Interviewer: Start with the two chains. What is the target?

Designer: It is a WYL domain-containing protein from Acinetobacter bouvetii, possibly one domain of it. Target: MQFAHDPEILMQLEEDEGIWFGKHKQEVLVSVRPEVALYFKQRHLFPEQSIEQEDAAGTLLIRCQIRHEMQLLPLVRFWIPYIKIIQPAHFQQKMEQDLQQYLLPVV

Interviewer: And the binder?

Designer: A nanobody, numbered straight along the chain rather than by an antibody scheme. Starting binder: EVQLVESGGGLVQAGGSLRLSCVASGIIISEYIIAWYRQPPGNERDWVATISASSTYYADSVKGRFTVSRDNAKNTLYLQMNSLEPEDTATYYCWDDYSSIWGQGTLVTVSS

Predicted complex (target, then binder):
């Protein structure tokens, strides 16, 4: 089985609202450790990103609105271990399960 | 050394109220992002509420029934739970985002 990489589909994946039209927004809270916080202060990297709080250690609480997990999880994976998903908890659990699977021996 | 100790769990009838406490040491609770989670029997942990220095955030399932607050003088976080339902039965944990420390948990059982 072969999937064609359609350039129009790839371009739509880069447009937050265009590819996810008709999906309901869900609120996400993430924490961003100080090691990478500057990138989130300088740019809106999550959809509808709002920095709600910076704690005494420099950890950010960020709220965002997503329509699909692909708007969230790739960036969280890129920044492992510096971003945690506070809510919804099932996204953080998915990340942890994937990491546990990654650590299993390849036979 | 950061420690979080939950208390206040117990058996309560549906429609009742209960207040949970999370006493912190090793951090100043008003300066950090702290959250409540719960783990229903046989299920994974679910997020309940988060408090920051300026704001509180709640899961949809508890909005209007649960309130997070803190007493900075006692370095204690509270979860006021009203209009309890059998579905609220779980072990409740507080969690400190900075240290990634979990408390030991306190069991809440809501009987019908």
């Amino acid at each position: 089985m072969q999937f064609a990489h359609d350039p129009e589909i790839l371009m739509q994946l880069e447009e937050d609202e265009g590819i996810w039209f008709g999906k309901h927004k869900q609120e996400v809270l993430v924490s961003v450790r100080p090691e990478v916080a500057l990138y989130f202060k300088q740019r809106h990297l999550f959809p509808e990103q709002s920095i709600e709080q910076e704690d005494a250690a420099g950890t950010l609480l960020i709220r965002c609105q997503i329509r699909h997990e692909m708007q969230l999880l790739p960036l969280v994976r890129f920044w492992i271990p510096y971003i945690k998903i506070i809510q919804p908890a099932h996204f953080q659990q998915k990340m942890e399960q994937d990491l546990q699977q990654y650590l299993l021996p390849v036979v | 050394e950061v420690q979080l100790v939950e208390s206040g769990g117990g058996l309560v009838q549906a429609g009742g109220s209960l207040r949970l406490s999370c006493v912190a040491s090793g951090i100043i609770i008003s300066e950090y992002i702290i959250a409540w989670y719960r783990q229903p029997p046989g299920n994974e942990r679910d997020w309940v509420a988060t408090i920051s220095a300026s704001s509180t955030y709640y899961a949809d399932s508890v909005k209007g029934r649960f309130t997070v607050s803190r007493d900075n003088a006692k370095n204690t976080l509270y979860l006021q739970m009203n209009s309890l339902e059998p579905e609220d039965t779980a072990t409740y944990y507080c969690w400190d985002d900075y240290s990634s420390i979990w408390g030991q948990g306190t069991l809440v059982t809501v009987s019908s």

Interviewer: Where does it sit?

Designer: On a face built largely from target strands. One strand region offers E52, Q53, E54 and D55, running into a loop at A56 and A57. Beside it lie L29, L61 and R63, then I83, K84 and I86. Loops at R33, P34, P81 and Y82 form one edge, and helix residues A89 and Q93 lie at another. CDR1 meets A56 and L61, CDR2 covers Q53 and the L29/L61 patch, and CDR3 reaches K84 and I86. Framework residues Y37, R45 and W47 add contacts. Every structure and every verdict on binding here is computed; none has been measured.

Interviewer: Round one is S100Y, in CDR3. The parent's S100 hydrogen-bonds to target K84. Tighter or looser predicted binding after the swap?

Designer: Looser, by a wide predicted margin, so the parent stays. The model finds no trustworthy placement for Y100, so there are no new contacts to read. Perhaps the bulky aromatic ring fits poorly where a small serine sat.

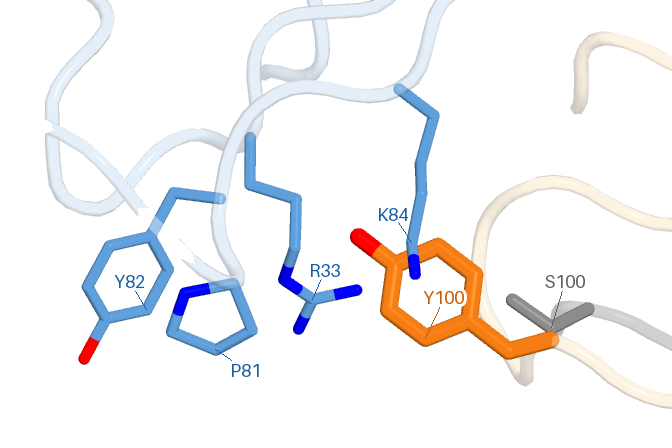
S100Y in close-up, with the old side chain gray, the new one orange and target residues R33, P81, Y82 and K84 blue. The close-ups each come from a single predicted structure, whose polar contacts are dashed; the description keeps to bonds found in a majority of the models.

Interviewer: Next, Y57R in CDR2. Y57 lies against target L29, L61 and R63 and hydrogen-bonds to E52. Is this swap bad news for predicted binding?

Designer: Yes, very bad news in the prediction. The parent is unchanged. R57 has no dependable pose; a likely problem is its positive charge arriving near the target's own R63.

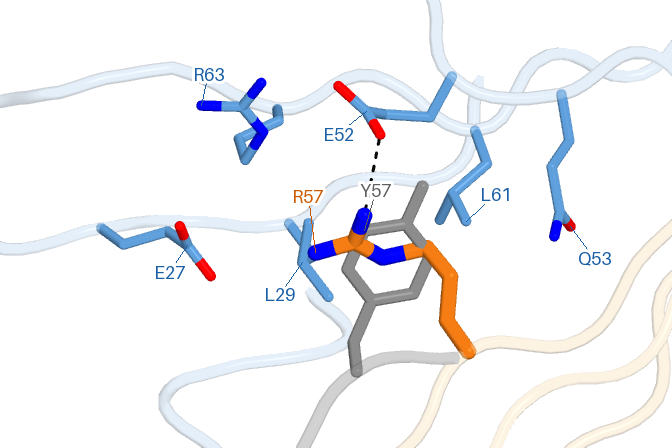
Y57R beside target residues L29, E52, Q53, L61 and R63.

Interviewer: Now two CDR3 swaps together, W95L and Y98L. W95 packs against target K84 and I86, while Y98 only just reaches R33. Rate the pair as a modification to predicted binding.

Designer: Harmful, most likely, though not among the most severe losses. The parent holds. Neither leucine is placed reliably. Losing two aromatic side chains may cost packing, but the round can't say which loss matters more.

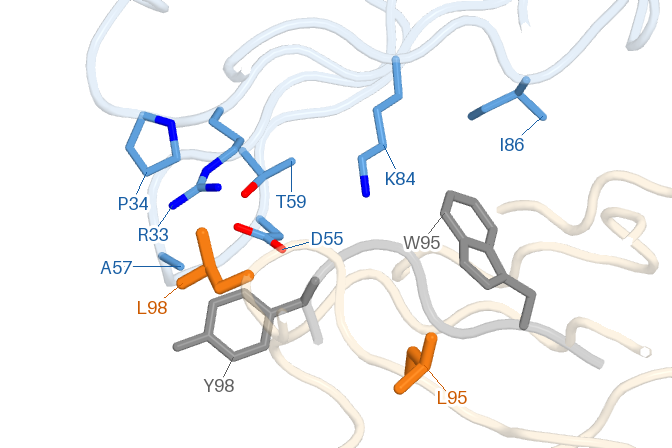
W95L and Y98L near target residues R33, D55, K84 and I86.

Interviewer: Back to CDR2 for Y57A, which removes most of the side chain that touches L29, L61, R63 and E52. Tighter or looser in the model?

Designer: Neither, really: the prediction is about level, and the parent stays. A57 makes only slight contact with target Q53 and L61. The tyrosine's many contacts apparently add little to the predicted binding.

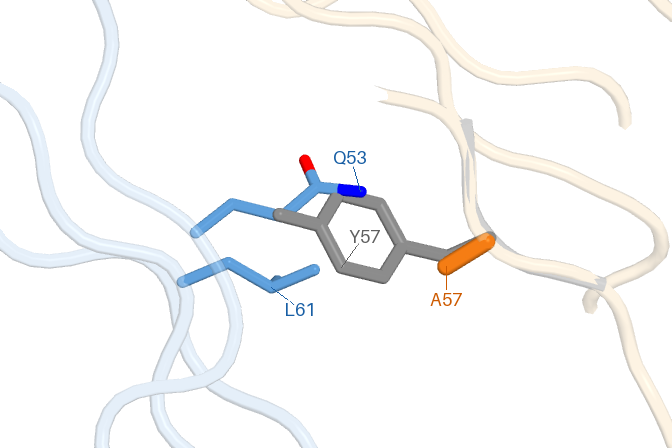
Y57A near target residues Q53 and L61, with the old binder laid onto the new pose.

Interviewer: D97L is next, in CDR3. D97 sits close to target D55, negative beside negative. Is swapping it bad news for the expected binding?

Designer: No, it's good news: predicted binding improves, and D97L joins the parent. L97 packs against target S31. Elsewhere, I33 gains contact with Q53 and D55, and Y98 with P34. Removing the repulsion from D55 is the likely reason.

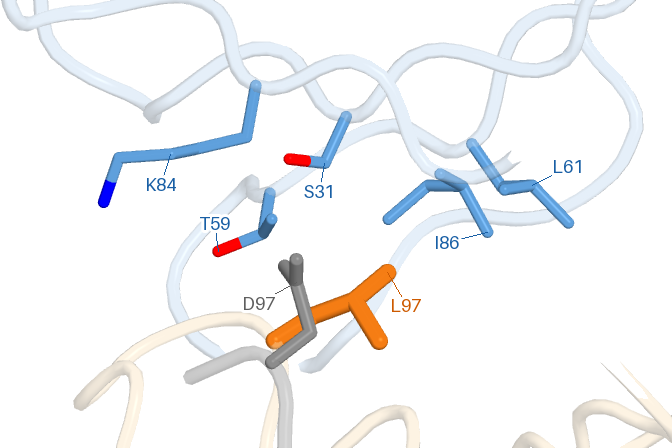
D97L near target residues S31, T59, L61, K84 and I86.

Interviewer: With L97 in place, take Y32A in CDR1. Y32 packs against target D55. How does the swap rate for predicted binding?

Designer: Harmful, most likely, and severely so. The parent keeps Y32. A32 gets no pose worth reading. Alanine is probably too small to replace the tyrosine's packing.

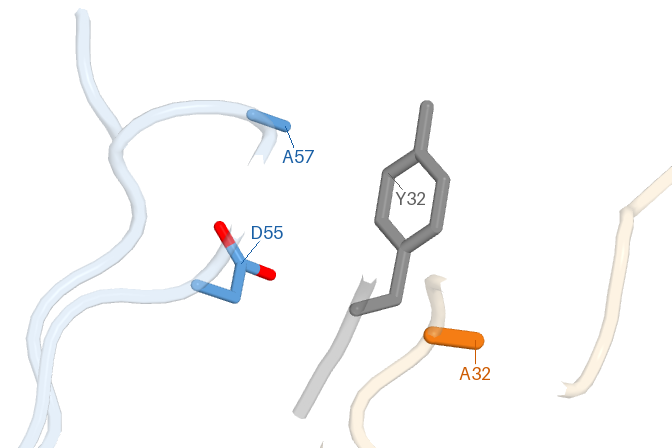
Y32A near target residues D55 and A57.

Interviewer: I33W, also in CDR1. I33 now packs along target Q53, E54 and D55. Tighter or looser predicted binding?

Designer: Much looser, according to the model, so I33 remains in the parent. W33 can't be placed with confidence. The likely trouble is size: tryptophan is far bulkier than isoleucine.

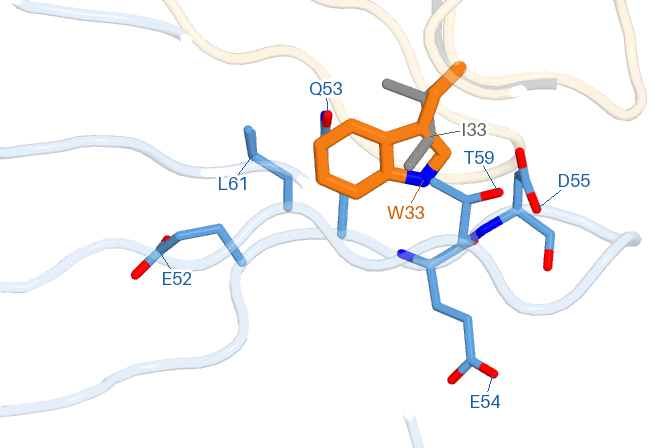
I33W near target residues Q53, E54, D55 and L61, with the variant laid onto the earlier design's pose.

Interviewer: Y57W returns to CDR2. In the current parent, Y57 packs on target L29, E52 and R63 and hydrogen-bonds to R63. Is tryptophan bad news for predicted binding?

Designer: Yes, bad news, by a clear rather than drastic predicted margin. The parent stays. W57 packs on E52 and L61, and Y32 gains contact with A57, but the hydrogen bond to R63 is gone. Since Y57A came out level, that bond is a doubtful culprit; excess bulk seems likelier.

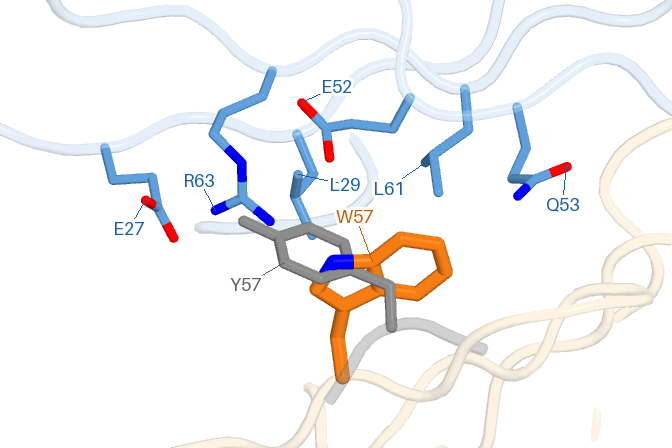
Y57W near target residues L29, E52, L61 and R63.

Interviewer: Y32N tries a polar side chain in CDR1, where Y32 packs against target D55. Rate it for predicted binding.

Designer: Harmful, most likely, by a large margin. The parent is untouched. The model offers no firm position for N32. As with alanine, the aromatic ring is lost, and asparagine's polarity apparently doesn't make up for it.

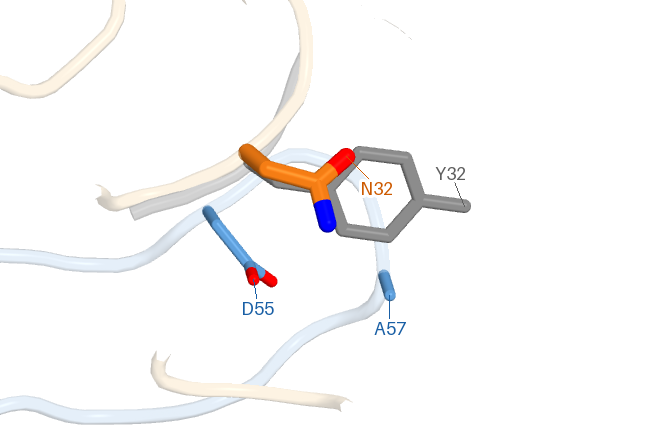
Y32N near target residues D55 and A57.

Interviewer: Y98R, in CDR3. The backbone of Y98 hydrogen-bonds to target R33, and its side chain packs on P34 and A57. Tighter or looser in the prediction?

Designer: Looser, and heavily so. The parent retains Y98. R98 has no reliable pose. Placing a positive charge near the target's R33 is a plausible cause.

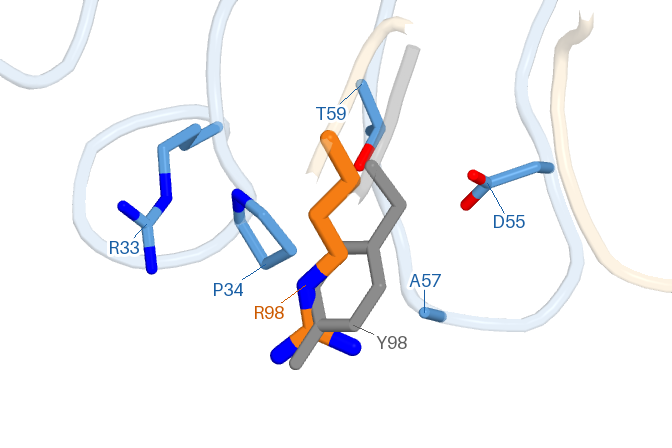
Y98R near target residues R33, P34 and A57.

Interviewer: S100R puts arginine in CDR3, where S100 now makes only faint contact with target K84. Both R33 and K84 are positive. Is that bad news for predicted binding?

Designer: No, it's good news: the model ranks it better, and S100R joins the parent. R100 does sit near those like charges, but it packs on both residues, and its side chain hydrogen-bonds to the backbone of P81 and Y82. Y57 loses its contact with E52. A long, polar side chain seems to suit this edge.

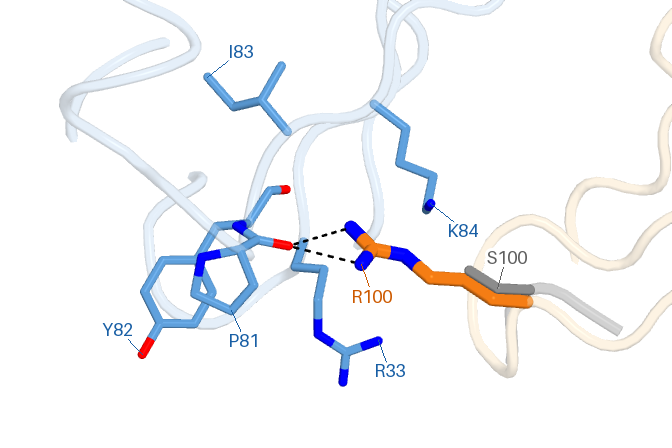
S100R near target residues R33, P81, Y82 and K84.

Interviewer: Another pair: E31D in CDR1 and Y57L in CDR2. E31 packs on target A56 and shares a backbone-to-backbone hydrogen bond with it. Y57 packs on L29 and R63 and hydrogen-bonds to R63. Rate the two together for predicted binding.

Designer: Beneficial, most likely, and both enter the parent. D31 keeps the same contacts with A56. L57 gives up the tyrosine's contacts and packs on E52 and Q53 instead. The contacts don't show why that is better, and the round can't divide the credit between the swaps.

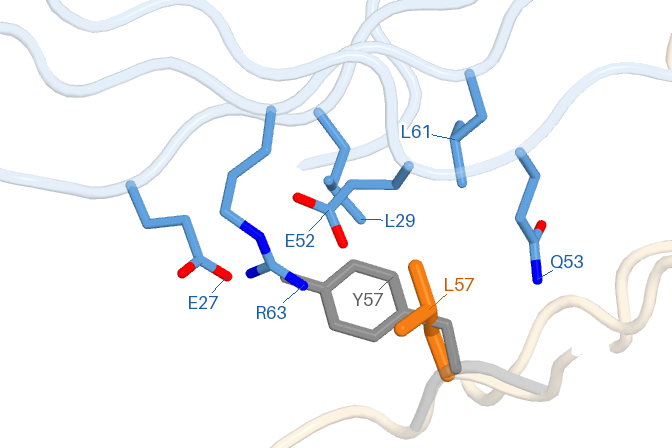
Y57L, from the round that also carries E31D, near target residues L29, E52, Q53 and R63.

Interviewer: T50Q, in CDR2. T50 hydrogen-bonds to target Q53 through both backbone and side chain, and packs on L61. Tighter or looser predicted binding?

Designer: Far looser, in the model's view. T50 stays. Q50 keeps the side-chain hydrogen bond and the L61 packing but loses the backbone bond. L57 also loses E52, and Y98 its packing on R33. The longer glutamine probably disturbs a snug fit.

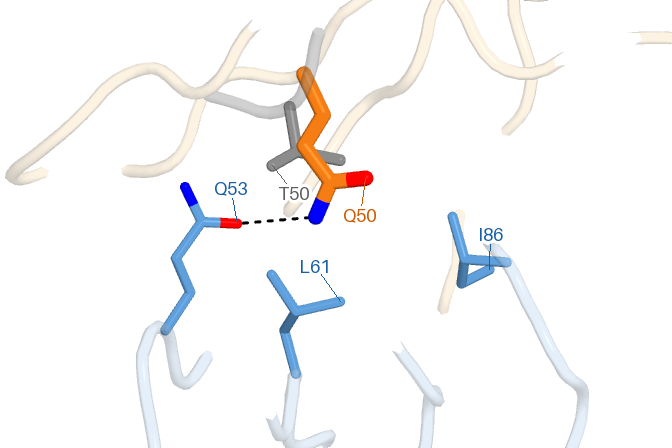
T50Q near target residues Q53, L61 and I86.

Interviewer: L57F and Y98W together. L57 packs on target E52 and Q53. Y98 packs on R33, P34 and A57, with a backbone hydrogen bond to R33. Are these swaps bad news for predicted binding?

Designer: Yes, very bad news as predicted, and neither is kept. The whole pose shifts. F57 packs on L29, E52 and L61, while W98 spreads from S31 to K84 and hydrogen-bonds to S31. Yet Y37 loses its bond to the backbone of I86, and T50 its backbone bond to Q53. The larger rings may force the shift, but the blame can't be split.

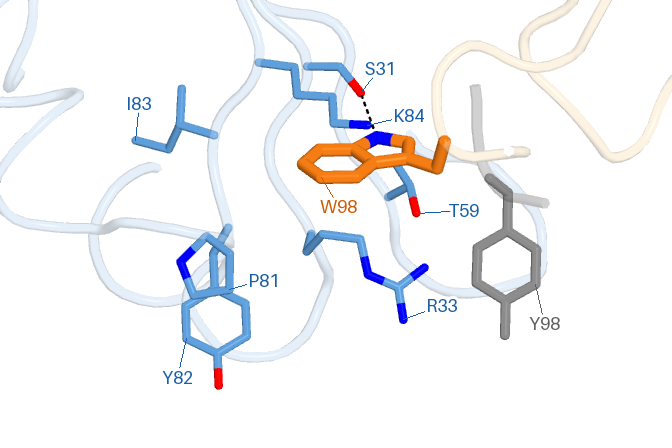
Y98W, from the round that also carries L57F, near target residues S31, R33, Y82 and K84, with the old binder laid onto the new pose.

Interviewer: L57I is a subtle one: the same size, a different branch. L57 packs on target E52 and Q53. Rate it for predicted binding.

Designer: Neutral, most likely, so the parent keeps leucine. I57 packs on L29 and L61 instead. Two nonpolar side chains of equal size seem interchangeable here.

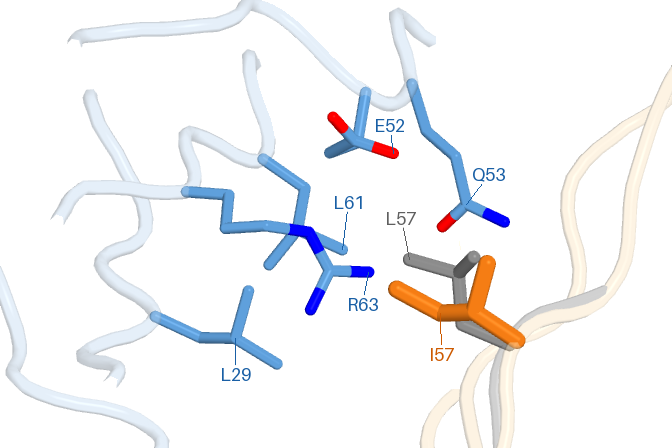
L57I near target residues L29, E52, Q53 and L61.

Interviewer: Y98E, in CDR3, brings a negative charge close to target R33, where Y98 packs alongside P34 and A57. Tighter or looser, by prediction?

Designer: Looser, by a wide margin, and Y98 stays. E98 hydrogen-bonds to T59 but loses the tyrosine's contacts. R100 also drops its bonds to the backbone of P81 and Y82, though I33 and W47 gain backbone bonds to D55 and Q87. Losing the aromatic packing probably outweighs any attraction to R33.

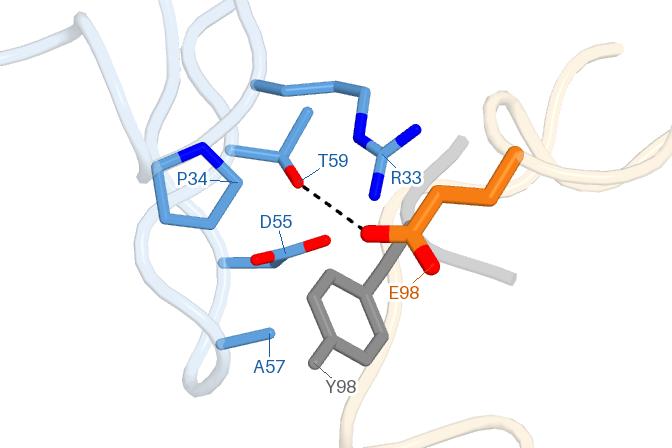
Y98E near target residues R33, P34, A57 and T59.

Interviewer: R100Q removes the charge in CDR3. R100 packs on target R33 and K84 and hydrogen-bonds to the backbone of P81 and Y82. Is losing it bad news for predicted binding?

Designer: No, neither good nor bad in the model, and the parent keeps arginine. Q100 only grazes R33 and K84, so the contacts don't explain the tie. Perhaps relief from like charges offsets what is lost.

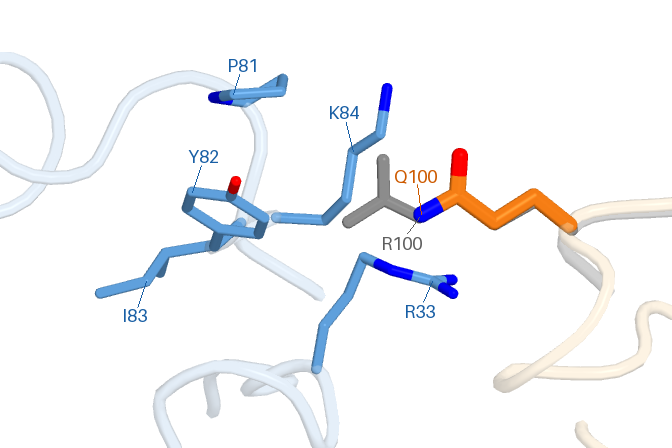
R100Q near target residues R33, P81, Y82 and K84.

Interviewer: L57R, in CDR2, replaces a leucine that packs on target E52 and Q53. How does it rate for predicted binding?

Designer: Harmful, most likely, and strongly so. The parent keeps L57. R57 has no credible pose, just as when arginine replaced tyrosine here. Charge near the target's R63 is again the plausible objection.

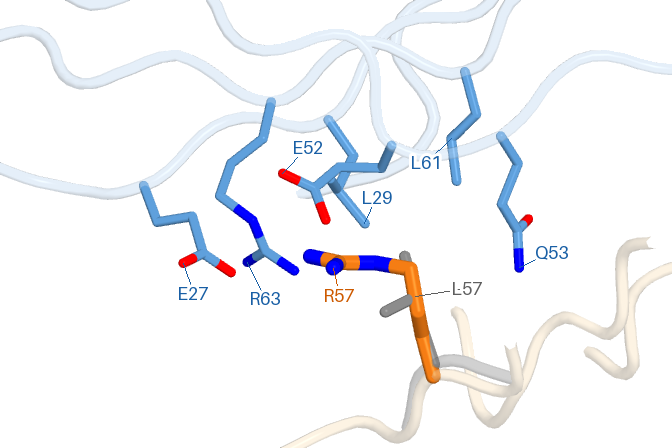
L57R near target residues E52, Q53, L61 and R63, with the variant laid onto the earlier design's pose.

Interviewer: Which design stands as the overall best?

Designer: The parent carrying D97L, S100R, E31D and Y57L. It is predicted to bind far better than the start, with a confidently modelled interface. Final binder: EVQLVESGGGLVQAGGSLRLSCVASGIIISDYIIAWYRQPPGNERDWVATISASSTLYADSVKGRFTVSRDNAKNTLYLQMNSLEPEDTATYYCWDLYSRIWGQGTLVTVSS

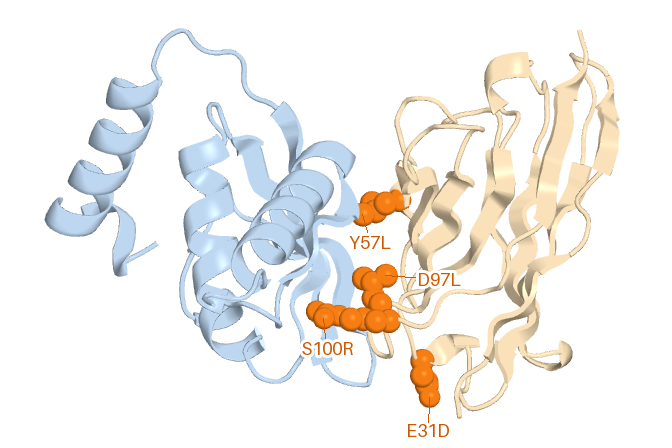
The whole final complex, target pale blue and binder pale orange, with the side chains that differ from the start shown as orange spheres.

Interviewer: So what does this target want from a binder?

Designer: The predictions favor a close fit along Q53 to A57. In CDR1, that means tyrosine at 32, since alanine and asparagine both fail, and isoleucine rather than tryptophan at 33. In CDR2, threonine at 50 suits Q53 and L61 better than the longer glutamine.

Interviewer: And position 57?

Designer: It wants something uncharged and not too bulky. Leucine and isoleucine tie, as tyrosine and alanine did earlier. Arginine fails twice and tryptophan is worse; phenylalanine was tried only alongside Y98W. Leucine's edge over tyrosine is uncertain because it arrived with E31D, which also leaves open whether aspartate beats glutamate at 31.

Interviewer: CDR3?

Designer: Keep tyrosine at 98, against R33, P34 and A57: either charge there is predicted to be very damaging. Tryptophan at 95 looks worth keeping, though it was tested only together with Y98L. At 97, near D55, nonpolar leucine beats negative aspartate. At 100, a long polar side chain, arginine or glutamine, is favored over serine, and tyrosine is a poor choice.

Interviewer: What should a designer avoid?

Designer: Negative charge beside D55, positive charge near R63, and extra bulk where the fit is tight. Contacts alone are also a weak guide: some swaps gain them and still rank worse, while others lose them and hold level.